# Substitutions in a minibinder against a putative endonuclease

The target was a putative endonuclease with this sequence: MPEIAYVYIMASTFQVLYIGITTHIEQRVTQHKEAKDPDSFTARYKVNKLVYYEEFAWITNAIAREKQLKRWSRIKKIRLIVAMNPTWQDLSADWGKPFPLLTPTK

The starting minibinder, 78 residues long, was: MLTKKQLKILKKISKQEGGLEERILPDGYVAFLDLVEEEREEISDDLAKKFNAKYENDAFPFKSKEDFDAFKEAVRNA

Computed backbone of the complex, before any changes:
Amino acid sequence: MPEIAYVYIMASTFQVLYIGITTHIEQRVTQHKEAKDPDSFTARYKVNKLVYYEEFAWITNAIAREKQLKRWSRIKKIRLIVAMNPTWQDLSADWGKPFPLLTPTK
Amino acid sequence: MLTKKQLKILKKISKQEGGLEERILPDGYVAFLDLVEEEREEISDDLAKKFNAKYENDAFPFKSKEDFDAFKEAVRNA
Repeated sequence: MPEIAYVYIMASTFQVLYIGITTHIEQRVTQHKEAKDPDSFTARYKVNKLVYYEEFAWITNAIAREKQLKRWSRIKKIRLIVAMNPTWQDLSADWGKPFPLLTPTK
Repeated sequence: MLTKKQLKILKKISKQEGGLEERILPDGYVAFLDLVEEEREEISDDLAKKFNAKYENDAFPFKSKEDFDAFKEAVRNA
């Protein structure tokens, strides 16, 4: 089976942005949150909220999309995020836990 | 100190709505520059060296208020 690829955007509370690509999005986002390398960009600026991602069946399409997003200006990236996630929710809030949590019915 | 290309880029962002945004953090200062990739590449190494900062993605963080103020002055005078 082909591996699913993801293009994703991380943000800090002050909307410092980081764009990445991965085939293991839960592991990669958890690494950003754990801040193993204190000299890394995401550790220094606490860029630990997952605010946007896109799923691709083919990594070549994900690579092309990542390159496209990285060429965009900041305002254009913010508009993309806000269109899907206007409250800047951390889409990975329950990720990195040892077990999936049962969510109550809302 | 900055090249003519770099001054032109700073002049552009100083005039553009949302071209430069500033955040004052408890432990530092960040400028957000609304630049496309080619513009970011043009300024990143020199600004990092001049202002003792790392320009990464859209963020230009400064370690001191003095460096932050000098950067803002450079943008205003560009």

All structures and outcomes here were predicted by computation, and none was measured.

## Trial 1: R40Q

The R40Q variant showed poorer predicted binding than the starting design. In the binder's second helix, glutamine replaced a long, positively charged side chain with a shorter, neutral one. Neither design could be placed reliably on the target, so contacts could not explain the difference.

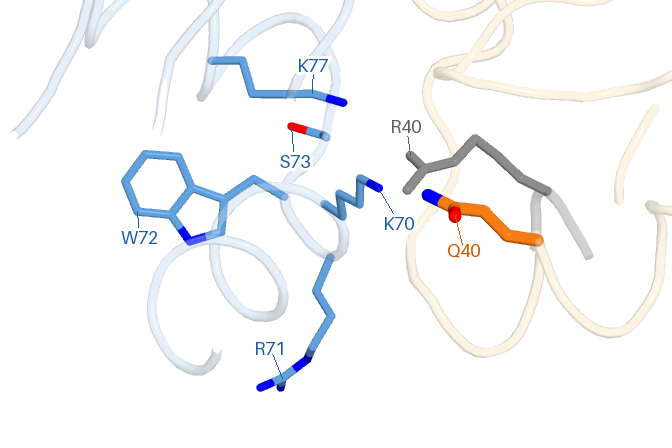
R40Q near target K70, W72 and K77, with the old side chain in gray, the new one in orange and target residues in blue. These views use one predicted model apiece and draw its polar contacts as dashes; the description keeps to bonds found in a majority of the models.

## Trial 2: D58I

With D58I, predicted binding went down relative to the start. A binder loop exchanged a small acidic residue for a branched, hydrophobic one that cannot form salt bridges. The binding position remained uncertain, and D58 was kept.

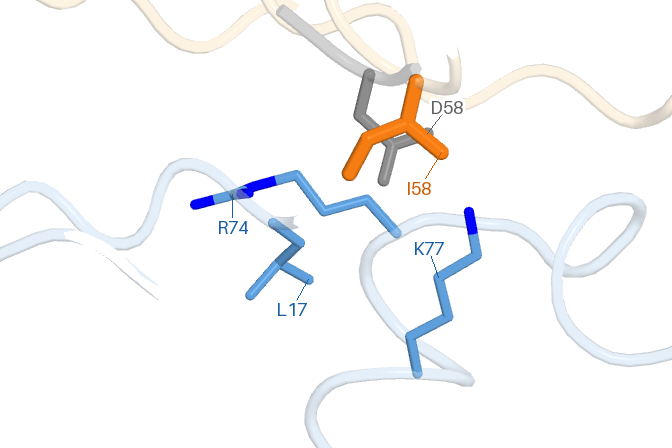
D58I with target L17, R74 and K77.

## Trial 3: F32Y

F32Y was predicted to weaken binding. It added a hydroxyl group to an aromatic ring in the binder's second strand. With no dependable model of either complex, the cause was unclear, and the starting design stood.

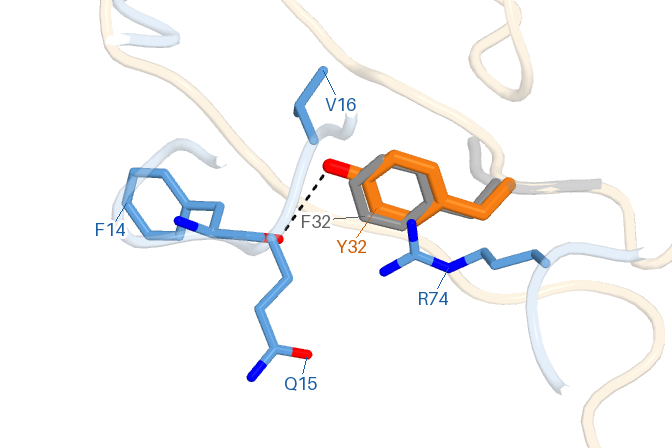
F32Y with target F14, Q15, V16 and R74.

## Trial 4: F32W

The F32W variant showed poorer computed binding than the start and was dropped. Tryptophan kept this strand position aromatic but made it bulkier. Again, the binder found no convincing place on the target.

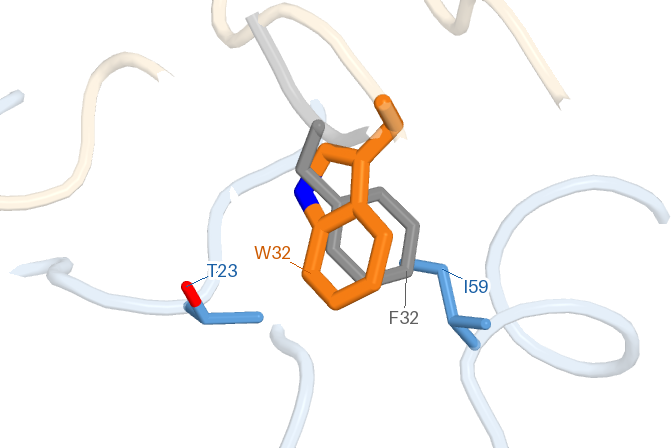
F32W with target T23 and I59, the old binder overlaid on the new pose.

## Trial 5: R40Y

With R40Y, modelled binding fell below that of the start. A rigid, neutral ring replaced the flexible arginine in the second helix, without resolving where the binder sat. R40 stayed.

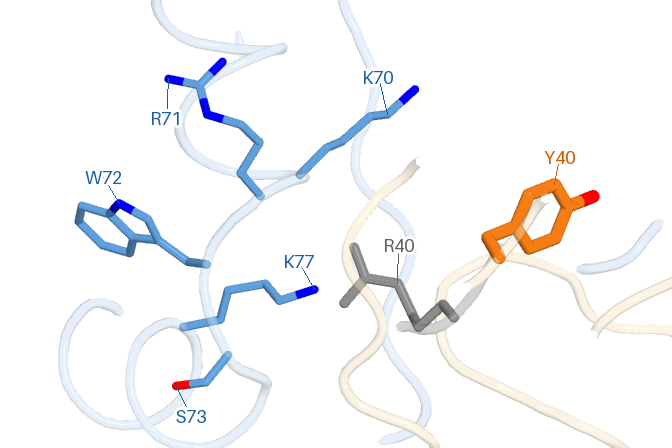
R40Y with target K70, R71, W72, S73 and K77.

## Trial 6: F32A

F32A was predicted to weaken binding, so the start remained the best design so far. Removing the ring, enlarging it and adding a hydroxyl had all fared worse. Phenylalanine's size and nonpolar character seemed to suit this strand position, although the uncertain poses could not show why.

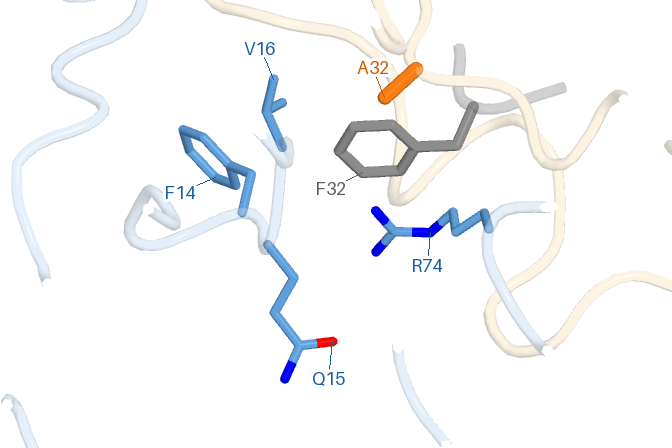
F32A with target F14, Q15, V16 and R74.

## Trial 7: F51Y

The F51Y variant showed better predicted binding and became the best design so far. The binder now took a well-defined position on the target, yet Y51, in the second helix, made no consistent contact with it. The added hydroxyl may have acted indirectly, through the binder's own fold, but the contacts did not explain the gain.

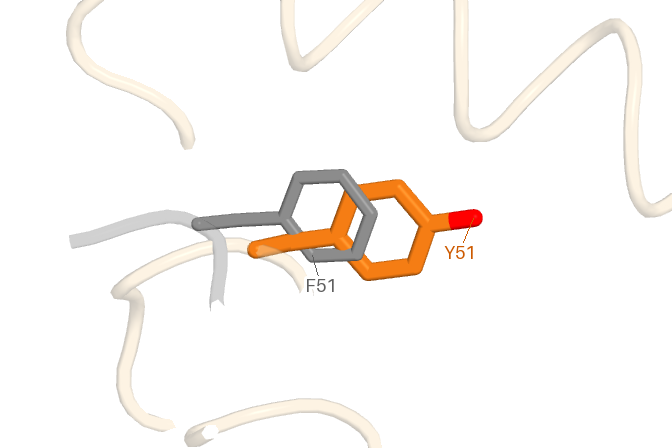
F51Y, with no target residue near enough to be drawn.

## Trial 8: V36Q

With V36Q, predicted binding dropped far below that of the F51Y design, and the substitution was discarded. Binder V36, in the loop before the second helix, had rested against target S73. With glutamine there, the complex could no longer be modelled reliably. A compact, nonpolar side chain probably fitted this spot better than a longer, polar one.

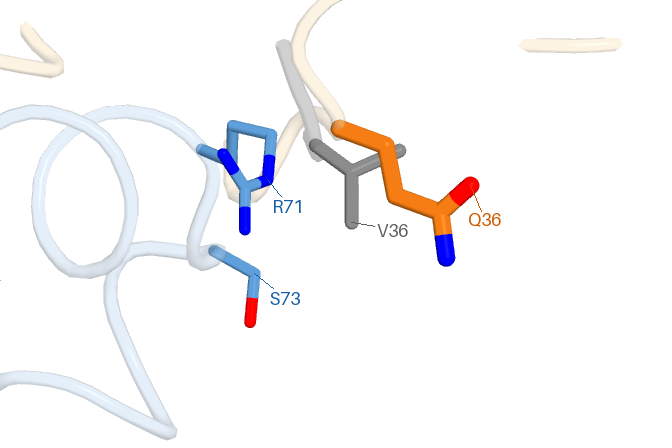
V36Q overlaid on the earlier design's pose, with target R71 and S73.

## Trial 9: R40L

R40L was predicted to weaken binding greatly. In the F51Y design, binder R40 hydrogen-bonded to the backbone of target K70 and W72, despite lying near the positive charge of target K77. Leucine's side chain cannot donate such bonds, and the variant lost its defined pose.

Arginine was kept. Since glutamine and tyrosine had also fared worse, albeit in the starting design, this position likely depended on arginine's particular combination of reach and hydrogen-bond donors.

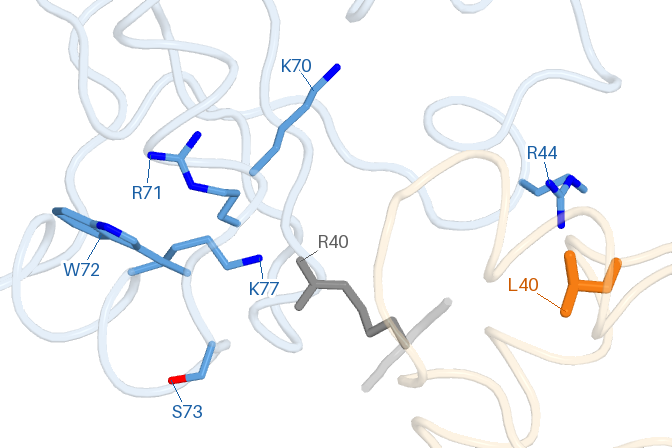
R40L overlaid on the earlier design's pose, with target residues including K70, W72 and K77.

## Trial 10: D34N

The D34N variant showed better computed binding, and N34 joined Y51 in the best design so far. Before and after, this binder loop residue hydrogen-bonded to target S73 and to the backbone of target R74 and I75, while also nestling against I75.

The unchanged contacts left the gain unexplained. Asparagine has nearly the shape of aspartate but no charge, so one possibility is that it was less costly to remove from water at the interface.

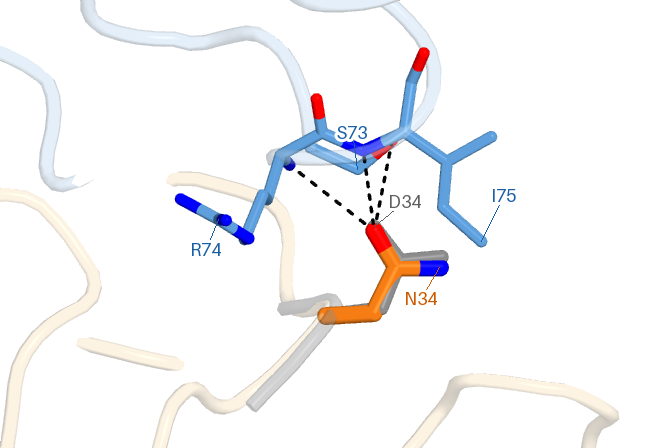
D34N with target S73, R74 and I75.

## Trial 11: D58E

With D58E, predicted binding went down from the best design so far. Binder D58 had touched target R74 and formed a salt bridge with target K77. Glutamate preserved the bridge but lay against target L17 and K77 instead of R74. Together with D58I, this suggested that the loop preferred a side chain both acidic and short, and D58 was retained.

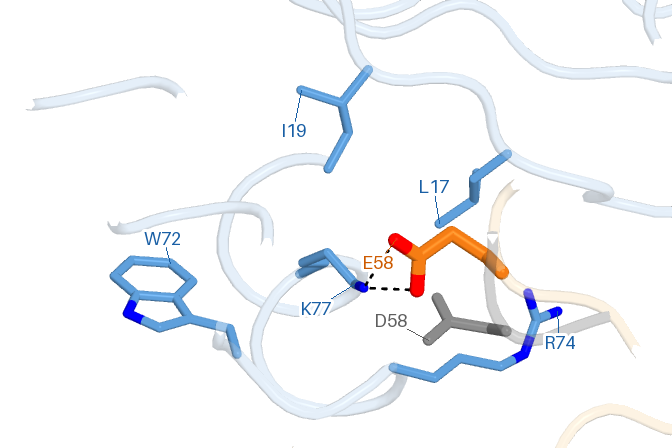
D58E with target L17, I19, W72, R74 and K77.

## Trial 12: E37Q

E37Q was predicted to leave binding about the same and was not carried forward. At this position in the binder's second helix, both residues leaned on target R71 and made a backbone-to-backbone hydrogen bond with it. Such a bond needs no side-chain charge, which probably explained the tolerance.

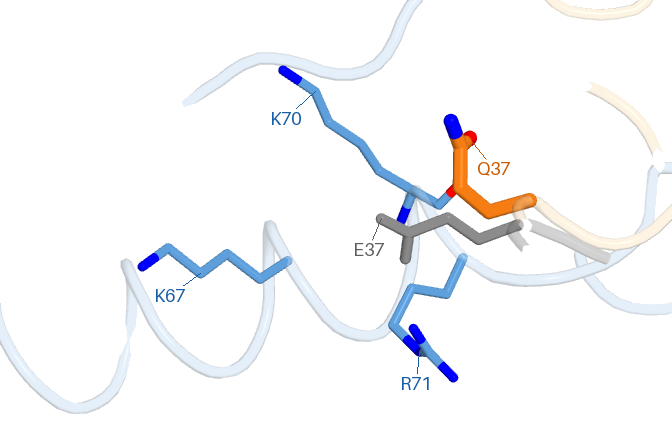
E37Q with target K67, K70 and R71.

## Trial 13: N34H

The N34H variant showed much poorer predicted binding, so N34 stayed. Asparagine had hydrogen-bonded to target S73 and the backbone of target R74 and I75, whereas histidine left the binder's placement uncertain. Aspartate and asparagine had both fitted here, suggesting that the ring was too large or held its bonding atoms in the wrong places.

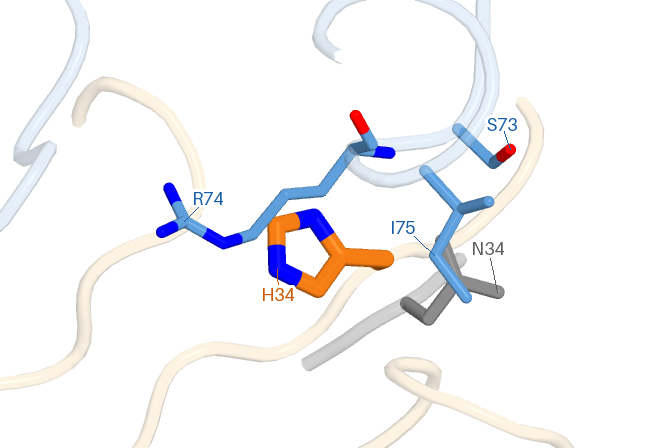
N34H overlaid on the earlier design's pose, with target S73, R74 and I75.

## Trial 14: P61F

With P61F, predicted binding rose sharply, and F61 joined Y51 and N34 in the best design so far. Proline, in the binder's fourth strand, had only grazed target Y45. Phenylalanine settled against target V16, F41 and Y45. Elsewhere, binder E21 gained close packing with target R74, while binder D58 lost it.

These nonpolar and aromatic residues around F61 offered a natural partner for a large ring, and covering them probably drove the gain. Replacing proline may also have helped the strand, since proline lacks a backbone hydrogen-bond donor.

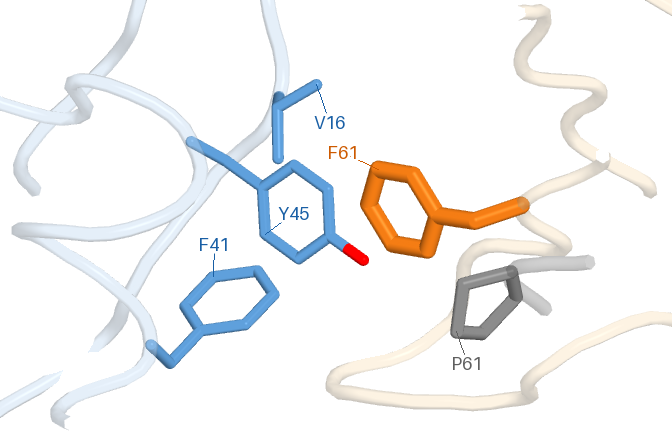
P61F with target V16, F41 and Y45.

## Trial 15: E21K

E21K was predicted to weaken binding severely and was rejected. Binder E21, in the first strand, had lain against target R74 and formed a salt bridge with it. Lysine made no lasting contact with the target. Nearby binder R23 also lost its hydrogen bonds to target Q15 and the backbone of target F14, and no longer sat close to R74.

Reversing the charge likely turned attraction to R74 into repulsion, unsettling this part of the strand.

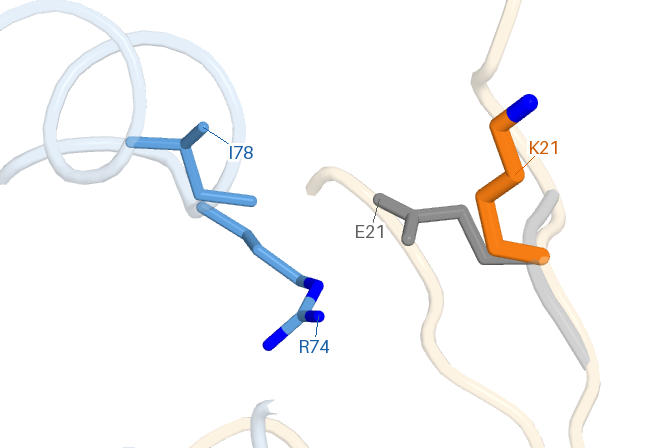
E21K with target R74 and I78.

## Trial 16: E37H

The E37H variant showed essentially unchanged predicted binding and was not adopted. Histidine kept the backbone hydrogen bond and packing with target R71 and added another hydrogen bond to it. Binder E38 also gained a salt bridge with R71. These extra contacts brought no clear benefit, perhaps because polar contacts must compete with water.

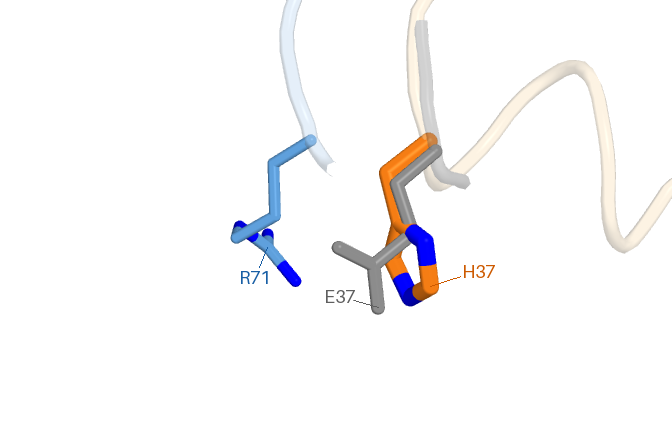
E37H with target R71.

## Trial 17: F61V

With F61V, modelled binding declined, and F61 was kept. Valine still touched target F41 and Y45 but no longer reached target V16. Binder L25 gained contact with Y45, while binder P26 parted from target F14 and binder E56 lost its salt bridge with target R44. Like proline, valine appeared too small to cover the whole hydrophobic patch, though the shifts elsewhere may also have contributed.

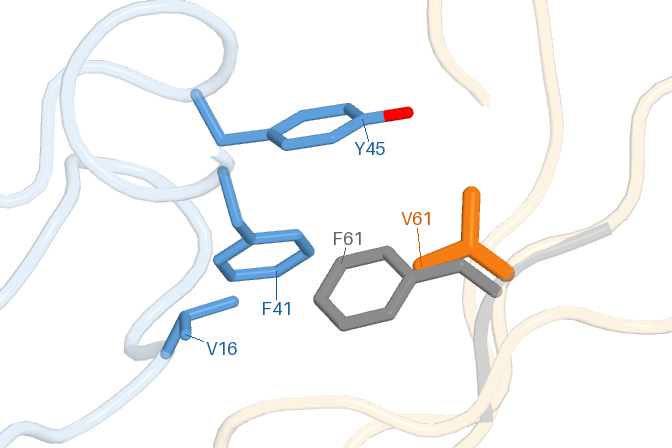
F61V with target V16, F41 and Y45.

## Trial 18: E17D

E17D was predicted to make little difference to binding, so E17 remained. Either acid in this binder loop only brushed target I75. Shortening such a peripheral side chain while keeping its charge presumably changed little at the interface.

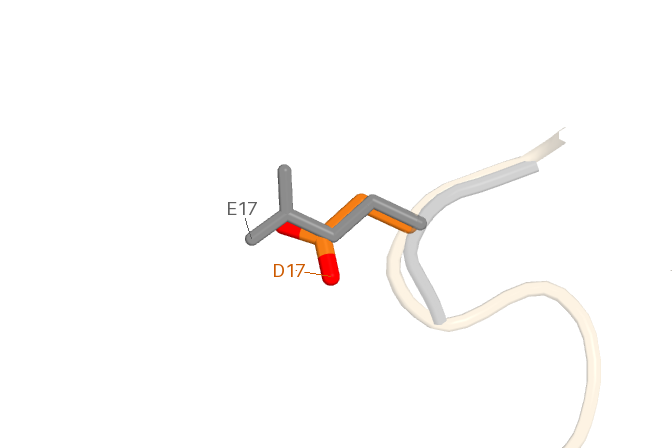
E17D, with no target residue near enough to be drawn.

## Trial 19: P26Q

The P26Q variant showed poorer predicted binding and was set aside. Binder P26, in the loop after the first strand, had sat against target F14, whereas glutamine held no consistent target contact. Proline's nonpolar ring pairs well with aromatic rings, and its rigidity may also have kept the loop in shape.

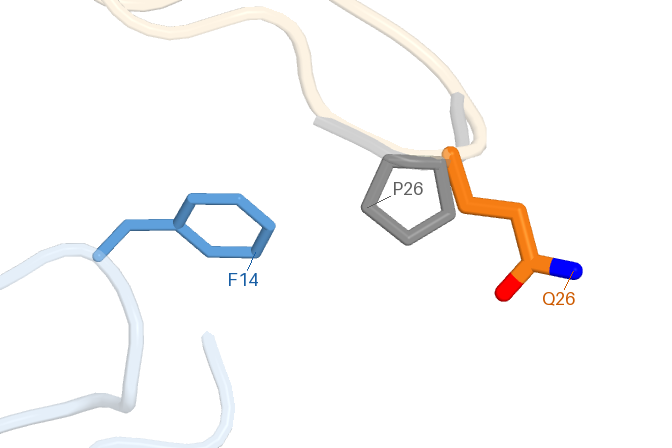
P26Q with target F14.

## The final design

The best design overall came from trial 14 and carried F51Y, D34N and P61F. It was predicted to bind far better than the start, with a confidently modelled interface.

Its sequence was: MLTKKQLKILKKISKQEGGLEERILPDGYVAFLNLVEEEREEISDDLAKKYNAKYENDAFFFKSKEDFDAFKEAVRNA

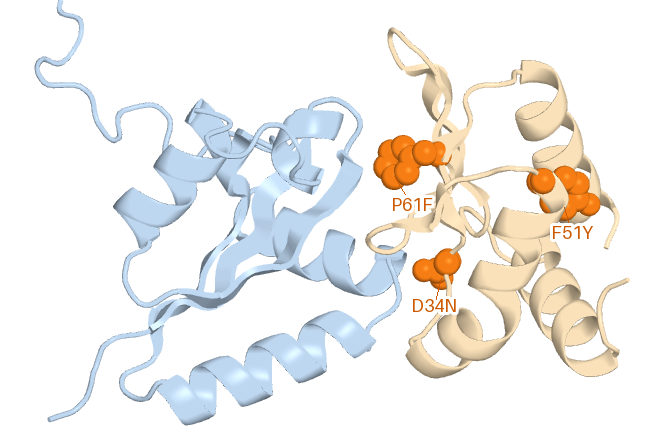
The final complex, with the target in pale blue, the binder in pale orange and the side chains changed by D34N, F51Y and P61F as orange spheres.

## What this target wanted from a binder

The predictions favored nonpolar cover for the target's hydrophobic residues. A large aromatic side chain at binder position 61 spanned target V16, F41 and Y45, where proline and valine fell short. Binder F32 lay against target V16 and R74, and binder L25 and P26 met target F14.

Around target residues 70 to 75, the predictions favored closely fitting side chains, including ones that hydrogen-bonded to the target's backbone. That meant a small, neutral amide at binder position 34, a compact valine at 36 and arginine at 40. They also favored acids opposite the target's basic residues: glutamate at 21 for R74 and the shorter aspartate at 58 for K77. Binder E56 paired similarly with target R44, but was never varied. Tyrosine was preferred at binder position 51 without steady target contact, while positions 17 and 37 tolerated the substitutions tried.

The changes most to avoid, judging by predicted binding, were lysine at binder position 21, histidine at 34, glutamine at 36 and leucine at 40. The predictions also disfavored replacing P26 or F32, lengthening D58 or making it hydrophobic, and shrinking F61.